# Minibinder variants against probable cyclic pyranopterin monophosphate synthase

The target is probable cyclic pyranopterin monophosphate synthase.

Target sequence: MTDGEKDTAHHAADAAATEDLTHTTGEGEVQMVDVGGKPDSKRRAVATGRIRLRPSTVEAIRADDVDKGDVLATARIGAVQAVKHTWETIPMCHQIPITNVETDIDLADDTATLTVAVETTGTTGCEMEALQGVTTGLTVVWDMVKAAEKDEDGQYPEARIEDVRVVEKQKVRVDRD

Starting binder: GKLNEKQIQKLERKYQSKALHVVAATKLNDPKQIAEAEVKVAKIIEQFAKEAIAGGHPQAAKNFKLFVEFIAHDYFVF

Predicted structure:
């Protein structure tokens, strides 16, 4: 069985091309170089988490009535930034060629749930990047609404980030023509 | 007319929300959407600058441009 279908008659030519491209790359051409020898895979990881807040805070987010500005847009931007910069904050994660980031925020009565999907092409998964997007994006939500969540002593009796997890990992072979 | 400090802050937050909505809504695997978003963001920056300058706050116009351009560049450039 297989794996495929690979007849792999193309591998020898691809290996030669890989060697050649490896020697000729400067910055920015690395992605072209990695066509040799092995098929790249498109990889996708999805993570989710939620922040629990006062219902009045969630309603203010829903109504775009938070004094610091647009909570949802700012959180999405922070999530994408954290995904792109994961290699700078998780010491054993190398930089990978991220090809897409999708974010979704769902508001319930007393929570905001952020889902971050990350795609890359290559040999390494991207679930750590998705997790960084979720945690940072929810921290951005918290920062944007913290005035509404503080009690008289400046503490946060109700706010918490919870249930952060990887919910999907998949690997899809990239077509080779 | 001239705008006091509360008025310029409110105006800035309104335009900031418009710009960040455009950035956050852009699909990052779609170069056409990125190019369109860059045009829209530039127009939002220009519109805020006109109102801020007319309201007596040219430094607010400059600060807004620097902030929004930084966010958009960091978001769109992989």
């Amino acid at each position: 069985m297989t794996d495929g279908e690979k007849d792999t008659a193309h591998h020898a030519a691809d290996a030669a091309a890989t060697e050649d491209l490896t020697h000729t790359t400067g910055e920015g051409e690395v992605q072209m170089v990695d066509v040799g020898g092995k098929p790249d895979s498109k990889r996708r990881a999805v993570a989710t988490g939620r922040i629990r807040l006062r219902p009045s805070t969630v309603e203010a987010i829903r109504a775009d009535d938070v004094d610091k500005g647009d909570v949802l847009a700012t959180a999405r931007i922070g999530a994408v930034q954290a995904v792109k910069h994961t290699w700078e904050t998780i010491p054993m994660c190398h930089q990978i060629p991220i090809t897409n980031v999708e974010t979704d925020i769902d508001l319930a009565d007393d929570t905001a749930t952020l889902t971050v999907a990350v795609e890359t092409t290559g040999t390494t998964g991207c679930e750590m990047e998705a997790l960084q997007g979720v945690t940072t994006g929810l921290t951005v939500v918290w920062d944007m609404v913290k005035a509404a969540e503080k009690d008289e002593d400046g503490q946060y009796p109700e706010a918490r980030i919870e249930d952060v997890r990887v919910v999907e990992k998949q690997k899809v072979r990239v077509d080779r023509d | 007319g001239k705008l006091n400090e509360k008025q310029i802050q409110k105006l800035e937050r309104k335009y900031q929300s418009k710009a960040l909505h455009v950035v956050a809504a852009t699909k990052l695997n779609d170069p056409k959407q990125i190019a369109e978003a860059e045009v829209k963001v530039a127009k939002i920056i220009e519109q805020f600058a006109k109102e801020a300058i007319a309201g007596g706050h040219p430094q607010a116009a400059k600060n807004f441009k620097l902030f929004v351009e930084f966010i958009a560049h960091d978001y769109f450039v992989f």

All structures and binding outcomes here are computed predictions, not measurements.

Round 1. R13Y/H21N changes the first helix of the starting binder, where R13 grazes target D67 and K68 and H21 hydrogen-bonds to target D70. The pair is predicted to be beneficial and becomes the reference, the design on which further swaps are made and judged. Y13 rests against D67 and K68, and N21 keeps the bond to D70. The added packing may explain the gain, though neither swap is tested alone.

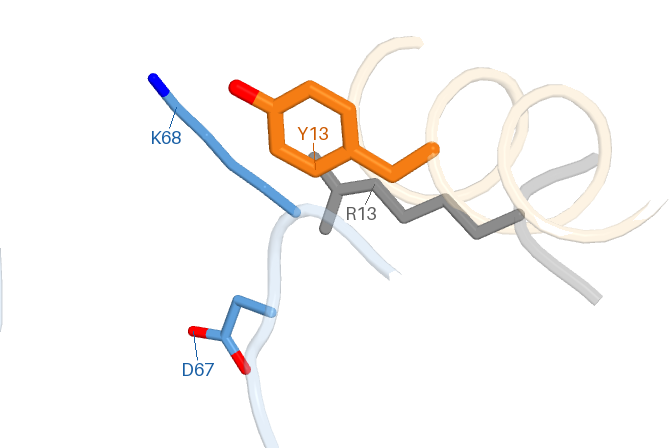
R13Y beside target D67 and K68, with the old side chain gray, the new one orange and target residues blue. Each close-up shows one of several predicted models, with close polar atoms joined by dashes; only those that persist from model to model count as bonds in the text.

Round 2. Y75Q replaces a tyrosine in the binder's third helix that hydrogen-bonds to target R76 and lies against I77 and V80. The calculation disfavors it. Q75 still touches I77 and V80 and bonds to the I77 backbone, but the binder shifts and its D74 loses contact with target Q81. Glutamine probably covers this hydrophobic patch less well than a ring.

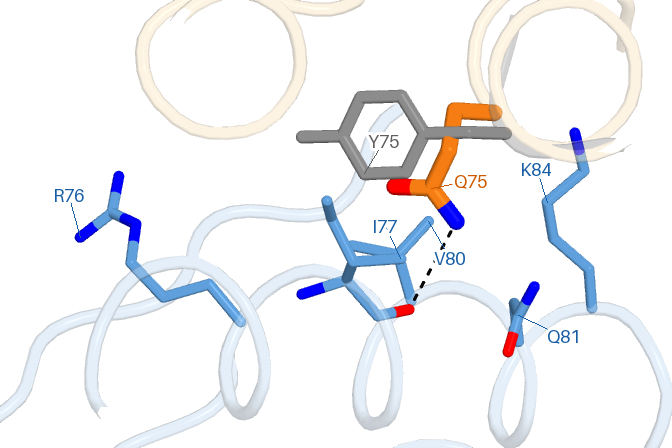
Y75Q with target R76, I77, V80, Q81 and K84.

Round 3. Y75S puts serine at the same site, facing target R76, I77 and V80. This variant is predicted to bind far worse. It has no reliable placement on the target, perhaps because a small polar side chain leaves the patch uncovered.

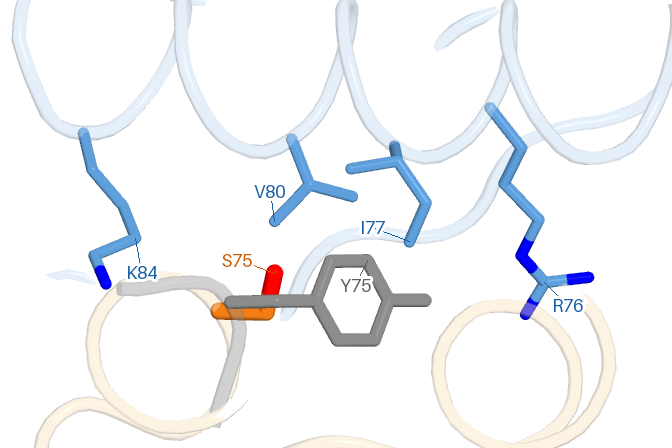
Y75S with target R76, I77, V80 and K84.

Round 4. N21R exchanges the binder asparagine that hydrogen-bonds to target D70. Predicted binding improves, and the swap enters the reference. R21 lies against D70 and forms salt bridges with both it and target D64. Its reach and positive charge appear to suit this acidic loop.

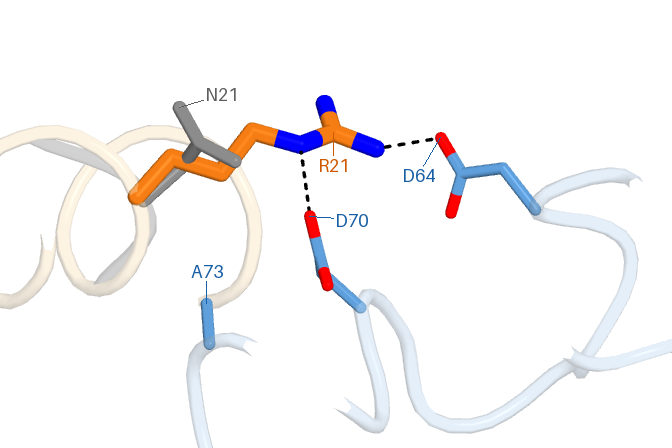
N21R near target D64, D70 and A73.

Round 5. R21H/A24R alters that bridging arginine along with binder A24, which sits against target A73 and I77. The combination is strongly disfavored by the calculation. No dependable complex emerges. Histidine probably cannot span both aspartates, and arginine at 24 may crowd the target helix, but the effects cannot be separated.

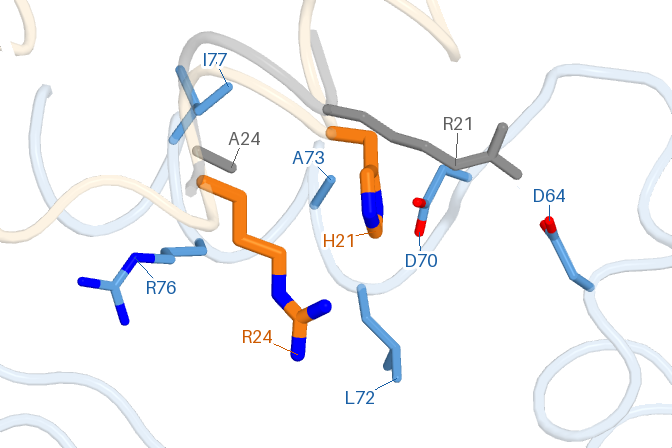
R21H/A24R amid target D64, D70, A73, R76 and I77.

Round 6. D74N/V77M falls near the binder's C-terminus. D74 hydrogen-bonds to target Q81 and H85, and both D74 and V77 make backbone hydrogen bonds to target K84. The pair is predicted to be deleterious. The bonds to K84 survive, but N74 loses Q81 and H85, suggesting that the carboxylate matters, although M77 may share the cost.

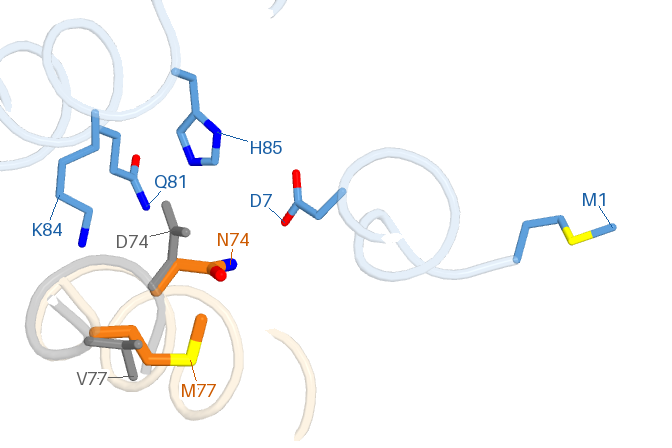
D74N/V77M with target residues including Q81, K84 and H85.

Round 7. Q33M/F70D changes residues in the binder's second and third helices, neither in lasting contact with the target. The variant is predicted to bind worse. The new residues make no lasting contact either, while binder N29 loses its hydrogen bond to the backbone of target T99. Contacts at the swapped sites do not explain the result; the binder's own fold may be affected.

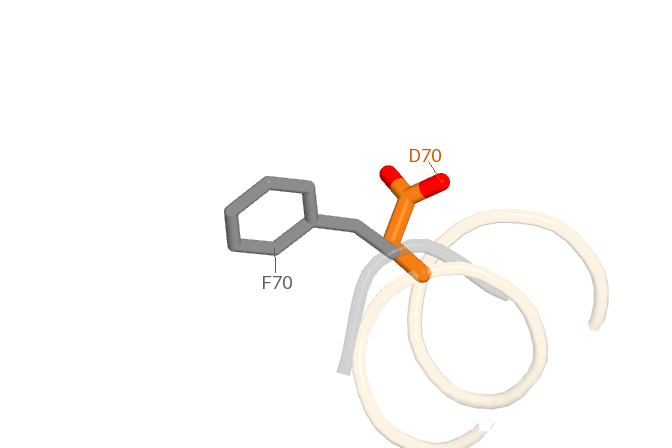
F70D, with no target residue near enough to draw.

Round 8. A24Y/Y75E replaces the binder alanine against target A73 and I77 and the tyrosine against target I77 and V80. The calculation heavily disfavors the pair. The bound arrangement becomes uncertain. Either a bulky ring in the alanine's space or a charge on the hydrophobic patch could be responsible.

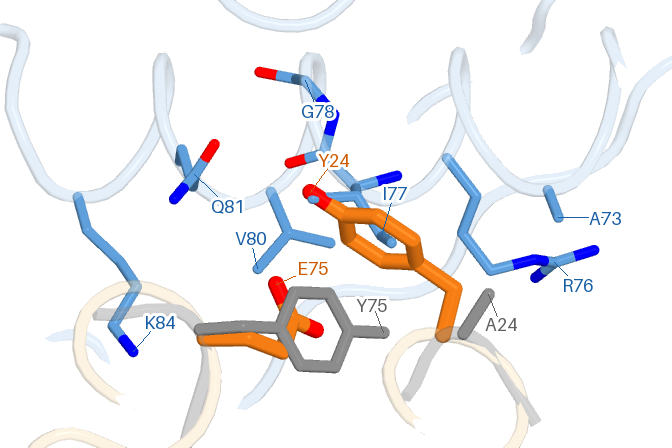
A24Y/Y75E laid onto the reference pose, near target A73, R76, I77, V80 and K84.

Round 9. R21A/L28Q swaps the arginine paired with target D64 and D70 and a binder loop leucine that skims target V80 and V101. The predicted effect is deleterious. A21 only brushes target D70 and A73, while Q28 keeps the leucine's light contacts. Losing the arginine's salt bridges is the likelier cause, even though binder D74 gains one with target K84.

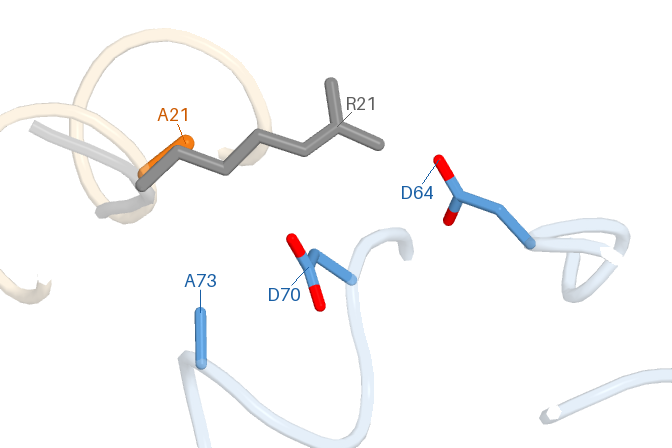
R21A near target D64, D70 and A73.

Round 10. R21M changes only the arginine that bridges target D64 and D70. Binding is predicted to be much worse. M21 still lies against D70 but forms no salt bridge, which suggests that length cannot stand in for charge. The contacts do not explain why the drop exceeds that of the alanine-containing pair.

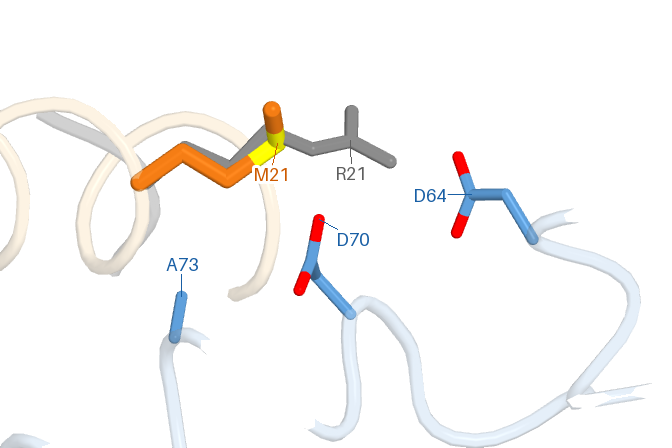
R21M near target D64, D70 and A73.

Round 11. L20F replaces a leucine in the binder's first helix that rests on target T74 and I77. The swap is favored by the calculation and is carried forward. F20 touches the same residues, while target R76 gains hydrogen bonds with binder Y75 and the backbone of binder A24. The broader ring may fit this surface more snugly.

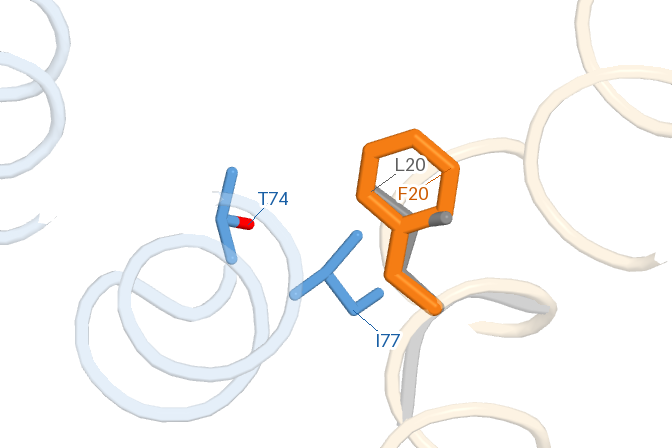
L20F against target T74 and I77.

Round 12. Y75K returns to the tyrosine that bonds to target R76 and covers I77 and V80. It is predicted to be strongly deleterious. Of these partners K75 retains only V80, although binder I71 now reaches target I77. A flexible, charged side chain is probably a poor match for a hydrophobic patch flanked by target R76 and K84.

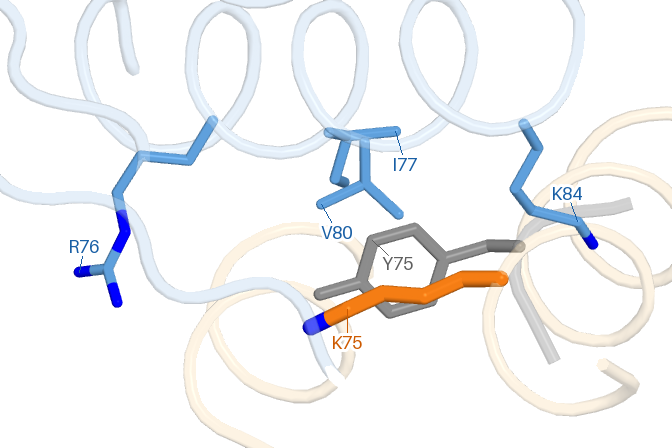
Y75K with target R76, I77, V80 and K84.

Round 13. Y75F/F78M changes the same tyrosine and the binder's last residue, which lightly touches target K84, I98 and T99. This design is predicted to bind better and becomes the reference. F75 gives up the bond to target R76, stays on I77 and V80, and makes a backbone hydrogen bond to K84. M78 settles against I98 and T99. The hydroxyl seems dispensable, but either swap could supply the gain.

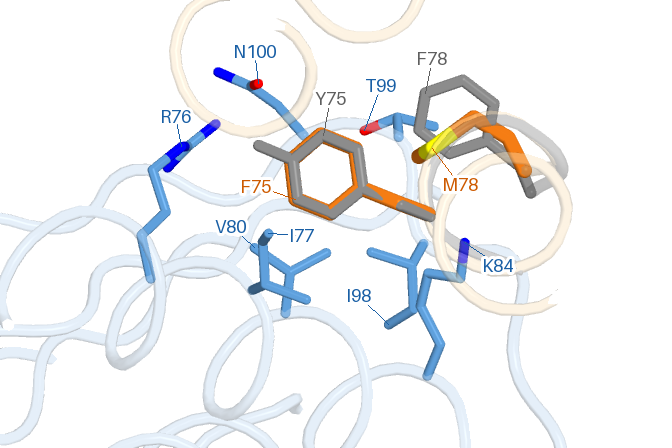
Y75F/F78M with target R76, I77, V80, K84, I98 and T99.

Round 14. A24M/D74L replaces the alanine nestled against target A73, R76 and I77 and the aspartate bonded to target Q81, K84 and H85. Predicted binding falls sharply. The binder cannot be placed with confidence. Crowding at 24 and lost polar bonds at 74 both fit earlier rounds, but neither is isolated.

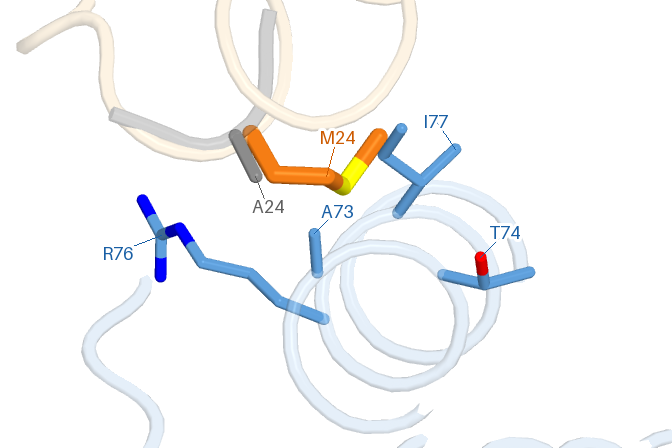
A24M laid onto the reference pose, beside target A73, T74, R76 and I77.

Round 15. F75L exchanges the binder ring covering target I77 and V80 for a branched side chain. The calculation disfavors the swap. L75 keeps those contacts and adds target Q81, while binder N29 loses its bond to the backbone of target T99. Hydrophobicity alone seems insufficient, and the ring's size or flatness may matter.

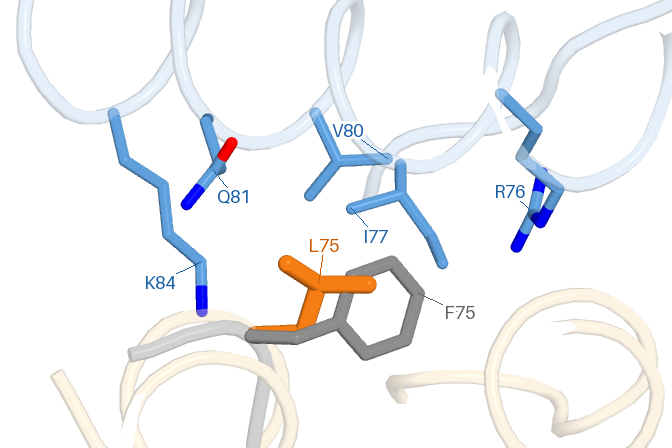
F75L with target R76, I77, V80, Q81 and K84.

Round 16. R21N/M78F restores two earlier binder residues in place of the arginine bridging target D64 and D70 and the methionine on target I98 and T99. The pair is predicted to bind worse. N21 makes just a hydrogen bond to D70, F78 leans on target V80, K84 and I98, and binder F75 loses its backbone bond to K84. Round 4 suggests that the missing salt bridges contribute, while the share of position 78 is unresolved.

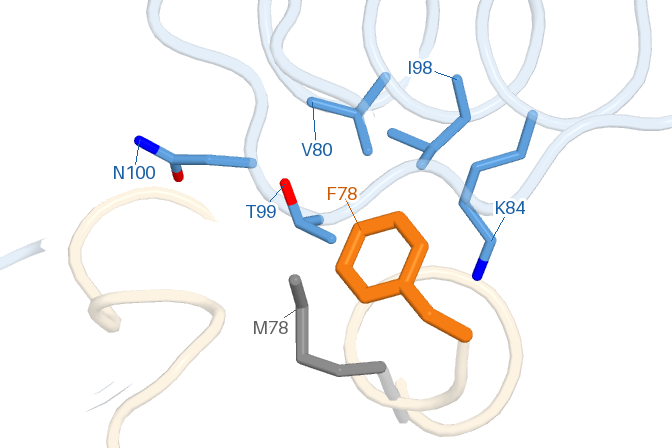
M78F with target V80, K84, I98, T99 and N100.

The best design is the reference from round 13. It carries R13Y/L20F/H21R/Y75F/F78M relative to the start and is predicted to bind far better, with a confidently modelled interface.

Final binder: GKLNEKQIQKLEYKYQSKAFRVVAATKLNDPKQIAEAEVKVAKIIEQFAKEAIAGGHPQAAKNFKLFVEFIAHDFFVM

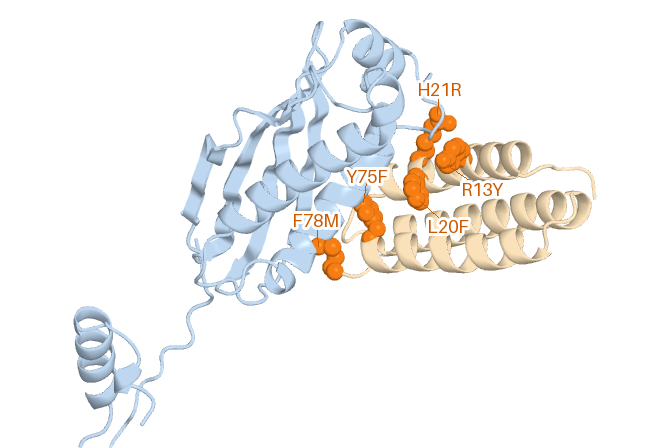
The final complex, with the target pale blue, the binder pale orange and side chains that differ from the start as orange spheres.

The predictions favor a binder that covers the target helix around T74, I77 and V80 with aromatic side chains at binder positions 20 and 75. Polar contacts flank this core: binder R21 pairs with target D64 and D70, and binder D74 bonds to target Q81 and H85. Alanine appears to suit the close approach at binder position 24. Binder Y13 and M78 add packing on target loops, though the evidence at 13, 24, 74 and 78 comes only from paired swaps. The predictions argue against polar or charged residues at 75, against leucine there, and against giving up the positive charge at 21. More tentatively, they disfavor bulk at 24 and a neutral residue at 74.